Mutating a nanobody against a Hymenobacter head-tail connector protein

The target was a head-tail connector protein from Hymenobacter, possibly just one domain of it. Its sequence: MPLPITLADAKAQCRIPDRDTAEDALLQSYLVVAGAVFEKLSKRSFDATGDEALTAGELAIAGQWLLLMVAHLYDTRQPVITDVRAVSVEVPKTLDFLMDLIRVPSL

The site combined the N-terminal loop, an internal loop and neighbouring helices. The binder was a 117-residue nanobody, numbered here sequentially rather than by an antibody scheme, and it began as: QVQLVESGGGLVQAGGSLRLSCAASGITFTPLVVAWYRQDPGKQRALVARIFKDGSIVYDDSVKGRFTISRDNAKNTVHLQMNSLKPEDTAVYYCNAFIKEEAREYWGQGTQVTVSS

Predicted starting complex, target first:
Amino acid sequence: MPLPITLADAKAQCRIPDRDTAEDALLQSYLVVAGAVFEKLSKRSFDATGDEALTAGELAIAGQWLLLMVAHLYDTRQPVITDVRAVSVEVPKTLDFLMDLIRVPSL
Amino acid sequence: QVQLVESGGGLVQAGGSLRLSCAASGITFTPLVVAWYRQDPGKQRALVARIFKDGSIVYDDSVKGRFTISRDNAKNTVHLQMNSLKPEDTAVYYCNAFIKEEAREYWGQGTQVTVSS
């Protein structure tokens, strides 16, 4: 799954120093979960092409959504997820405004 | 001032190969996304390949298996290796980058690729 943010970006969002690698695997699993939840809720795909492709601006918004979602999973210490299709994750309401910008085509 | 400059275009026979390069100057931040677009005569620009900040890559279906995008962050360059070229690949190819920290999108001036029968 292509993502507009990296593990380093996620660590910075969670205030984890780059040299501290103890939770890298956990944060990587949160990136996978956050990406899957984004695509399910937005009905958009990061790997789409043609008319369905996310614009550069939409990717910037999605990137911010992903950072906030990973921080939420990290702050609540969500368990490691092995099947993203079975994921049931409560998304903070404060993220709805970012999602709405992507789900509704720009006028 | 960020500036993108494409090179490596030209005339090639069908079945041939070309390697496009995009050199970036004045970049302070790693782009959120870097891409190659192409514009067919009389048409809109179309996405050919995109590389995300995490290194993930997306190709348009028409070029999968023939084209390869790559990035060298140390040299601030992006490449498009184009193999098994077809006359339908004839277009102006543009390098594109979005830098989140500047909230700005940048385009190169384009390089012509012409594939003859």

All structures and interface effects below were predicted by computer, not measured. Each mutant was made from, and compared with, the best design so far, called the template. Mutations were always in the nanobody.

1. Val58Ser made predicted affinity much lower. In CDR2, the valine had rested against target Pro2 and Asp47, and with serine no reliable binding mode emerged. A small polar group probably could not replace that nonpolar surface.

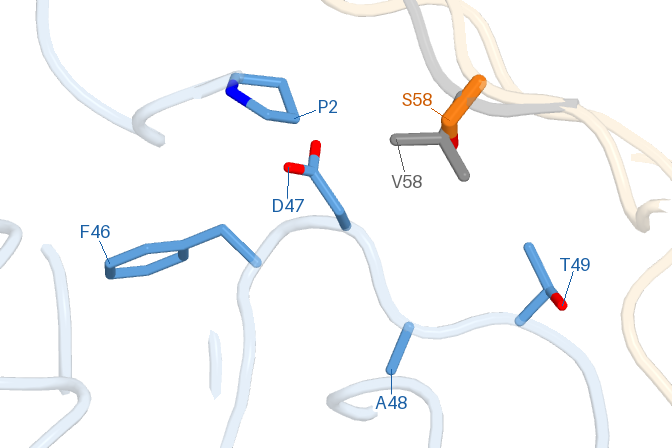
Val58Ser near target Pro2 and Asp47, with the old side chain gray, the new one orange and target residues blue. Dashes in these pictures mark polar contacts in a single prediction; the text follows the consensus of the predictions, so the two can differ.

2. With Lys100Gln in CDR3, predicted affinity was higher, and this became the template. The lysine had only grazed target Leu67, and glutamine made no lasting contact. Elsewhere, Val33 reached target Ala56, framework Ala46 met target Gly50, and Leu47 formed a backbone hydrogen bond with that glycine, while Phe52 left target Pro4. Shedding an unpartnered charge may have helped.

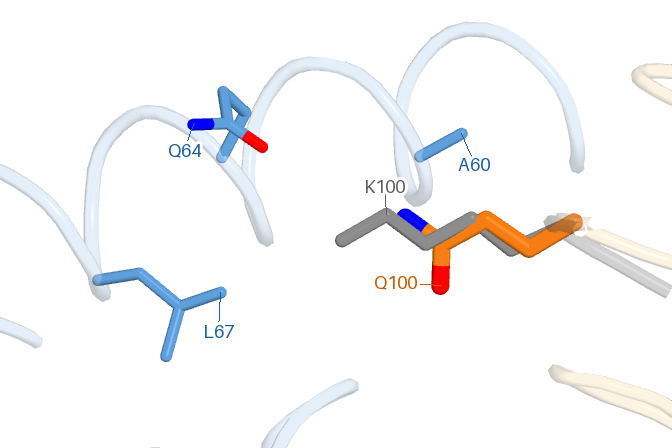
Lys100Gln with target Ala60, Gln64 and Leu67.

3. Arg50Lys in CDR2 gave far lower predicted affinity. Arginine had hydrogen-bonded to the backbone of target Leu54 and lain against target Leu59, whereas the mutant could not be placed with confidence. Lysine kept the charge, so arginine's reach and flat guanidinium group likely mattered.

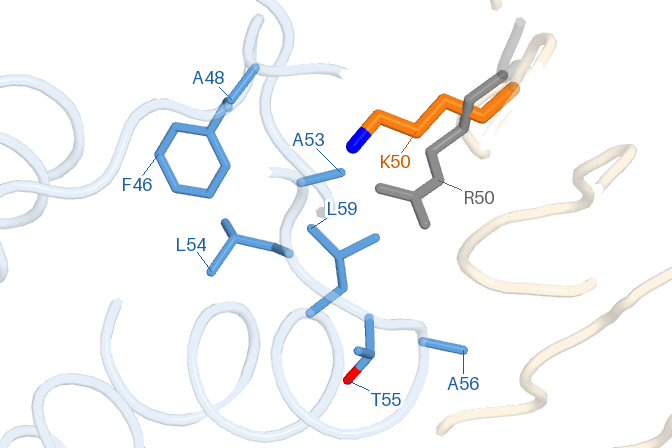
Arg50Lys beside target Leu54 and Leu59.

4. Predicted affinity was also much lower for Asp54Ile in CDR2. The aspartate had made a hydrogen bond to the backbone of target Leu3, which an isoleucine side chain cannot do. Losing it may explain why no dependable complex was modelled.

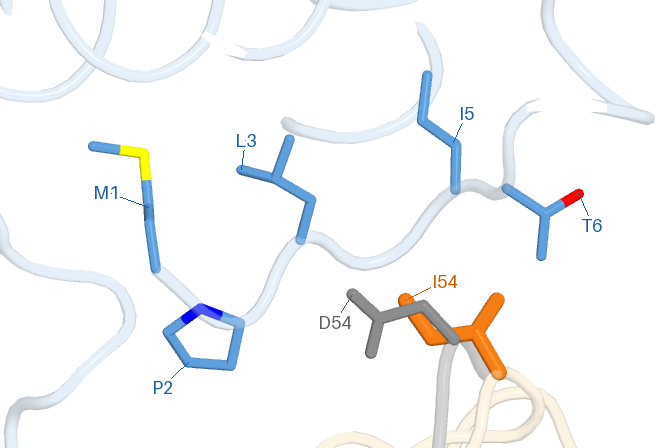
Asp54Ile beside target Pro2 and Leu3.

5. Gln100Phe brought higher predicted affinity and was carried forward. Neither side chain touched the target consistently, and the only contact change was Phe98 losing target Gly57. The contacts did not explain the gain.

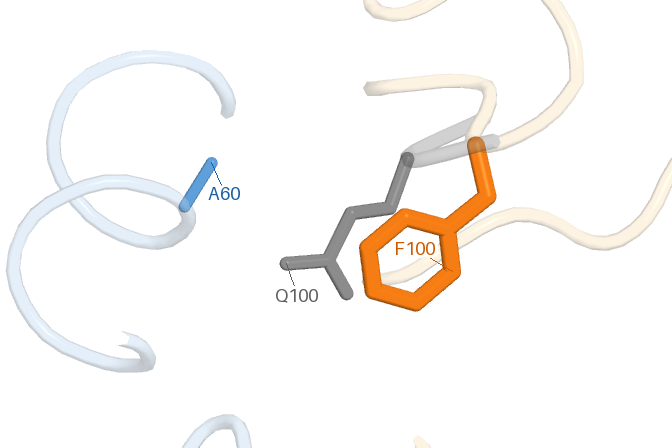
Gln100Phe near target Ala60.

6. For Arg50Pro, predicted affinity was far lower, with no convincing placement on the target. Proline could supply neither arginine's hydrogen bond to target Leu54 nor its long flank against target Leu59, and it may also have distorted the nanobody's strand.

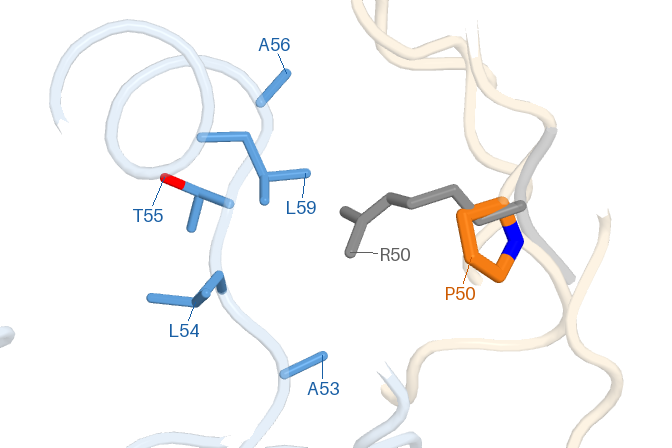
Arg50Pro, overlaid on the template's pose, near target Leu54 and Leu59.

7. Val33Ala, Arg50Phe, Phe52Val and Phe98Trp together left predicted affinity much lower. Val33 in CDR1 had touched target Ala56 and Leu59, Phe52 in CDR2 had covered target Pro2, Leu3 and Leu59, and Phe98 in CDR3 had sat on target Ala56 and Ala60. The mutant had no trustworthy pose. Losing Arg50 had been costly on its own, so the other three mutations could not be judged.

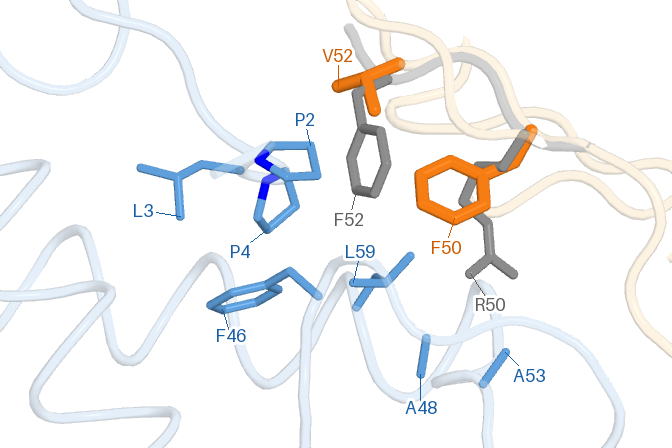
Arg50Phe and Phe52Val, overlaid on the template's pose, near target Pro2, Leu3 and Leu59.

8. Combining Ser56Asn, Val58Leu, Phe98Met and Phe100Gln produced higher predicted affinity and a new template. In CDR2, Asn56 settled against target Pro2, which serine had only brushed, and Leu58 kept target Asp47 while adding Thr49. Met98 preserved the contacts with target Ala56 and Ala60, and the restored Gln100 now hydrogen-bonded to that Ala60's backbone. Asp54 also gained contact with target Pro2 and its hydrogen bond to target Leu3, although framework contacts with target Thr49 and Gly50 disappeared. A closer fit seemed plausible, but no single mutation could be credited.

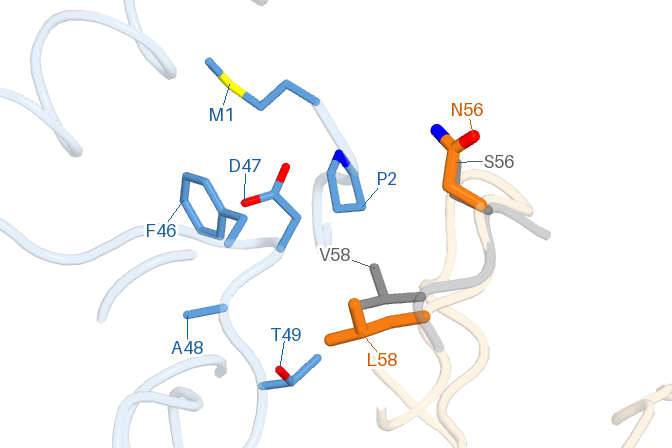
Val58Leu and Ser56Asn near target Pro2, Asp47 and Thr49.

9. Lys53Pro in CDR2 sent predicted affinity far lower. The lysine had lain along target Thr6 and formed a salt bridge with target Asp9. Proline removed the charge and restricted the loop, and either effect could account for the lack of a credible complex.

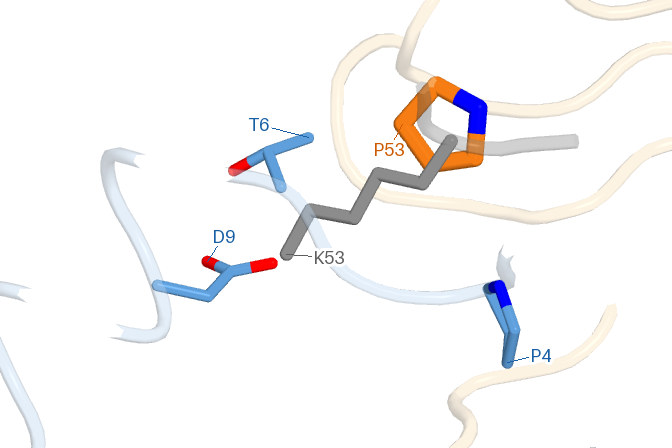
Lys53Pro, overlaid on the template's pose, near target Thr6 and Asp9.

10. Much lower predicted affinity followed Leu32Gly in CDR1. Leucine had bridged target Pro4, Leu59 and Ala60, while glycine held no stable contact. Val33 also lost target Leu59, and Asp54 lost target Pro2. The framework contacts with target Thr49 and Gly50 returned, but apparently could not make up for the uncovered hydrophobic patch.

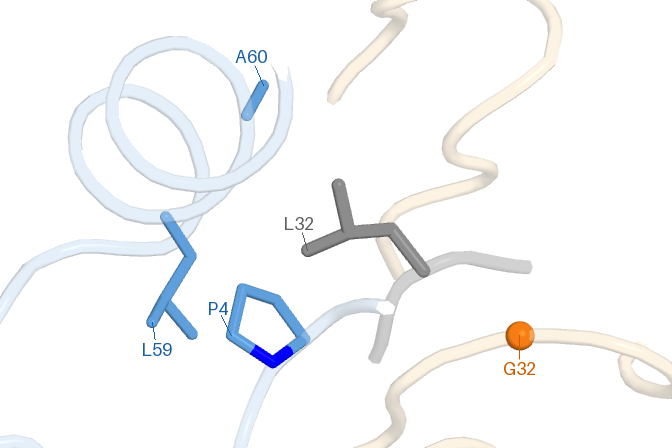
Leu32Gly with target Pro4, Leu59 and Ala60.

11. With Lys53Glu, predicted affinity was again far lower, and the binding mode was uncertain. The mutation put a negative charge where lysine had paired with target Asp9, presumably turning attraction into repulsion. Together with the proline result, this suggested that the salt bridge mattered.

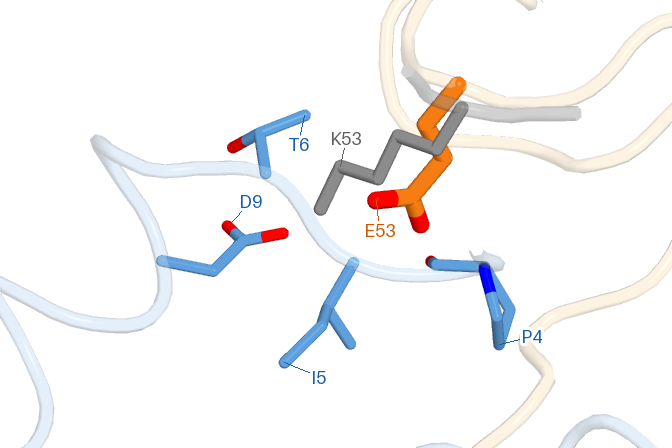
Lys53Glu, overlaid on the template's pose, near target Thr6 and Asp9.

12. Leu32Tyr resulted in much lower predicted affinity. Leucine had fitted among target Pro4, Leu59 and Ala60, but the tyrosine mutant yielded no reliable pose. Since glycine had also fared poorly, the space probably suited a medium aliphatic side chain better than either an empty gap or a bulky ring.

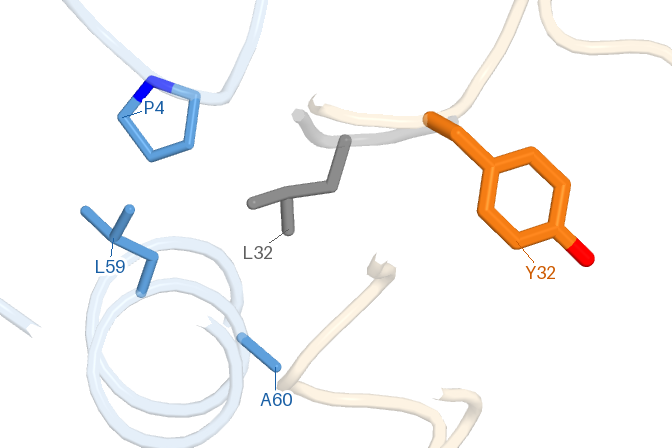
Leu32Tyr, overlaid on the template's pose, among target Pro4, Leu59 and Ala60.

13. Predicted affinity came out far lower for Asp54Glu. Aspartate had nestled against target Pro2 and Leu3 and hydrogen-bonded to the latter's backbone, while the mutant could not be confidently positioned. Glutamate has the same charge but one more methylene, so both a polar tip and the proper length seemed necessary.

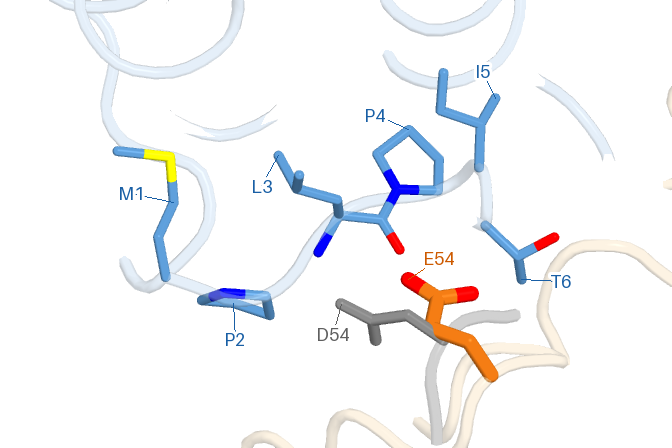
Asp54Glu, overlaid on the template's pose, beside target Pro2 and Leu3.

14. Glu105Trp in CDR3 had much lower predicted affinity and no well-defined complex. Glutamate had touched only target Ala56, so the lost contact alone hardly explained so large an effect. The indole may have crowded that helix or disturbed CDR3.

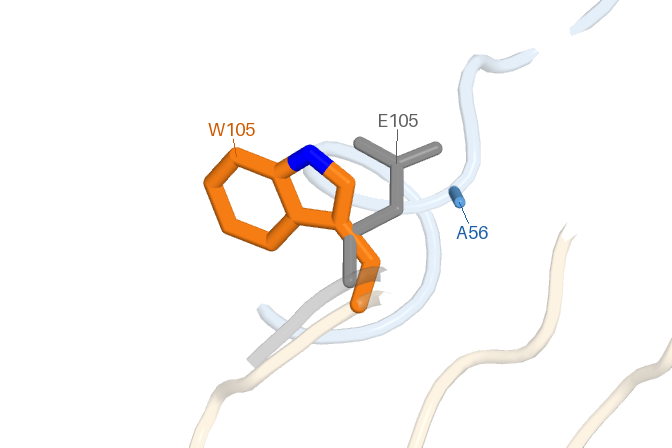
Glu105Trp, overlaid on the template's pose, near target Ala56.

15. When Leu32Pro, Asn56Ala, Leu58Arg and Tyr59Leu were combined, predicted affinity was far lower. Pro32 gave up target Pro4, Leu59 and Ala60, and the new alanine only skimmed target Pro2. Position 59 in CDR2 stayed marginal to target Thr49. Arg58 gained a salt bridge with target Asp47, but Asp54 lost its hydrogen bond and Glu101 came close to the like-charged target Asp9. Losing Leu32 was a likely contributor, given the earlier mutants there, though the effects could not be separated.

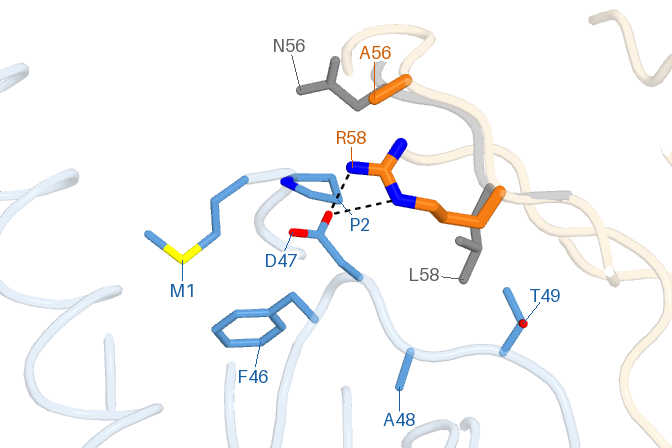
Leu58Arg and Asn56Ala near target Pro2, Asp47 and Thr49.

16. Lys53Gly, Asp54Glu, Met98Phe and Gln100Lys jointly gave much lower predicted affinity. The salt bridge to target Asp9 and the hydrogen bonds to target Leu3 and Ala60 all vanished, and the nanobody shifted. Glu54 now just grazed target Thr55 and Gly57, Phe98 moved onto target Ile61, Gln64, Phe97 and Leu98, and Leu32 left target Pro4 and Leu59. Removing several polar anchors probably released the original pose, and Asp54Glu had already been damaging alone.

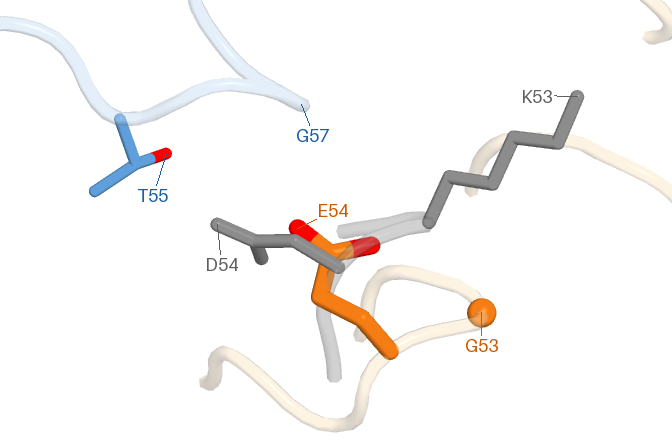
Asp54Glu and Lys53Gly near target Thr55 and Gly57, with the template overlaid on the new pose.

The best design overall was mutant 8, which differed from the start by Ser56Asn, Val58Leu, Phe98Met and Lys100Gln. Its predicted affinity was much higher than the starting design's, and its interface was modelled with confidence. Its sequence: QVQLVESGGGLVQAGGSLRLSCAASGITFTPLVVAWYRQDPGKQRALVARIFKDGNILYDDSVKGRFTISRDNAKNTVHLQMNSLKPEDTAVYYCNAMIQEEAREYWGQGTQVTVSS

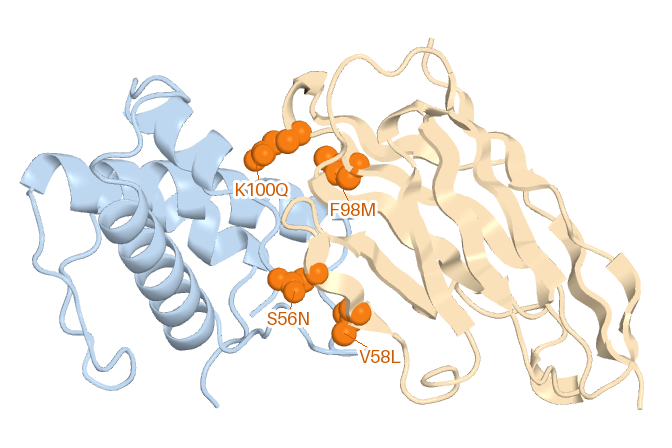
The final complex, with the target pale blue, the nanobody pale orange and side chains that differ from the start as orange spheres.

For this target, the predictions favored a hydrophobic centre held by precisely placed polar groups. Binder Leu32 covered target Pro4, Leu59 and Ala60, with Val33 and Phe52 alongside, although those two were never tested singly. The polar anchors were Arg50 to the backbone of target Leu54, Asp54 to the backbone of target Leu3, and Lys53 to the side chain of target Asp9.

The edges offered more freedom. Position 58 suited valine or leucine near target Asp47, and position 98 accommodated phenylalanine or methionine over target Ala56 and Ala60. Position 100 did better uncharged than as lysine, and the best design used glutamine there, along with Asn56 against target Pro2.

The predictions argued against shrinking or enlarging Leu32, serine at 58, tryptophan at 105, and removing or reversing the charge at 53. Even conservative swaps at the backbone anchors, Arg50Lys and Asp54Glu, were best avoided.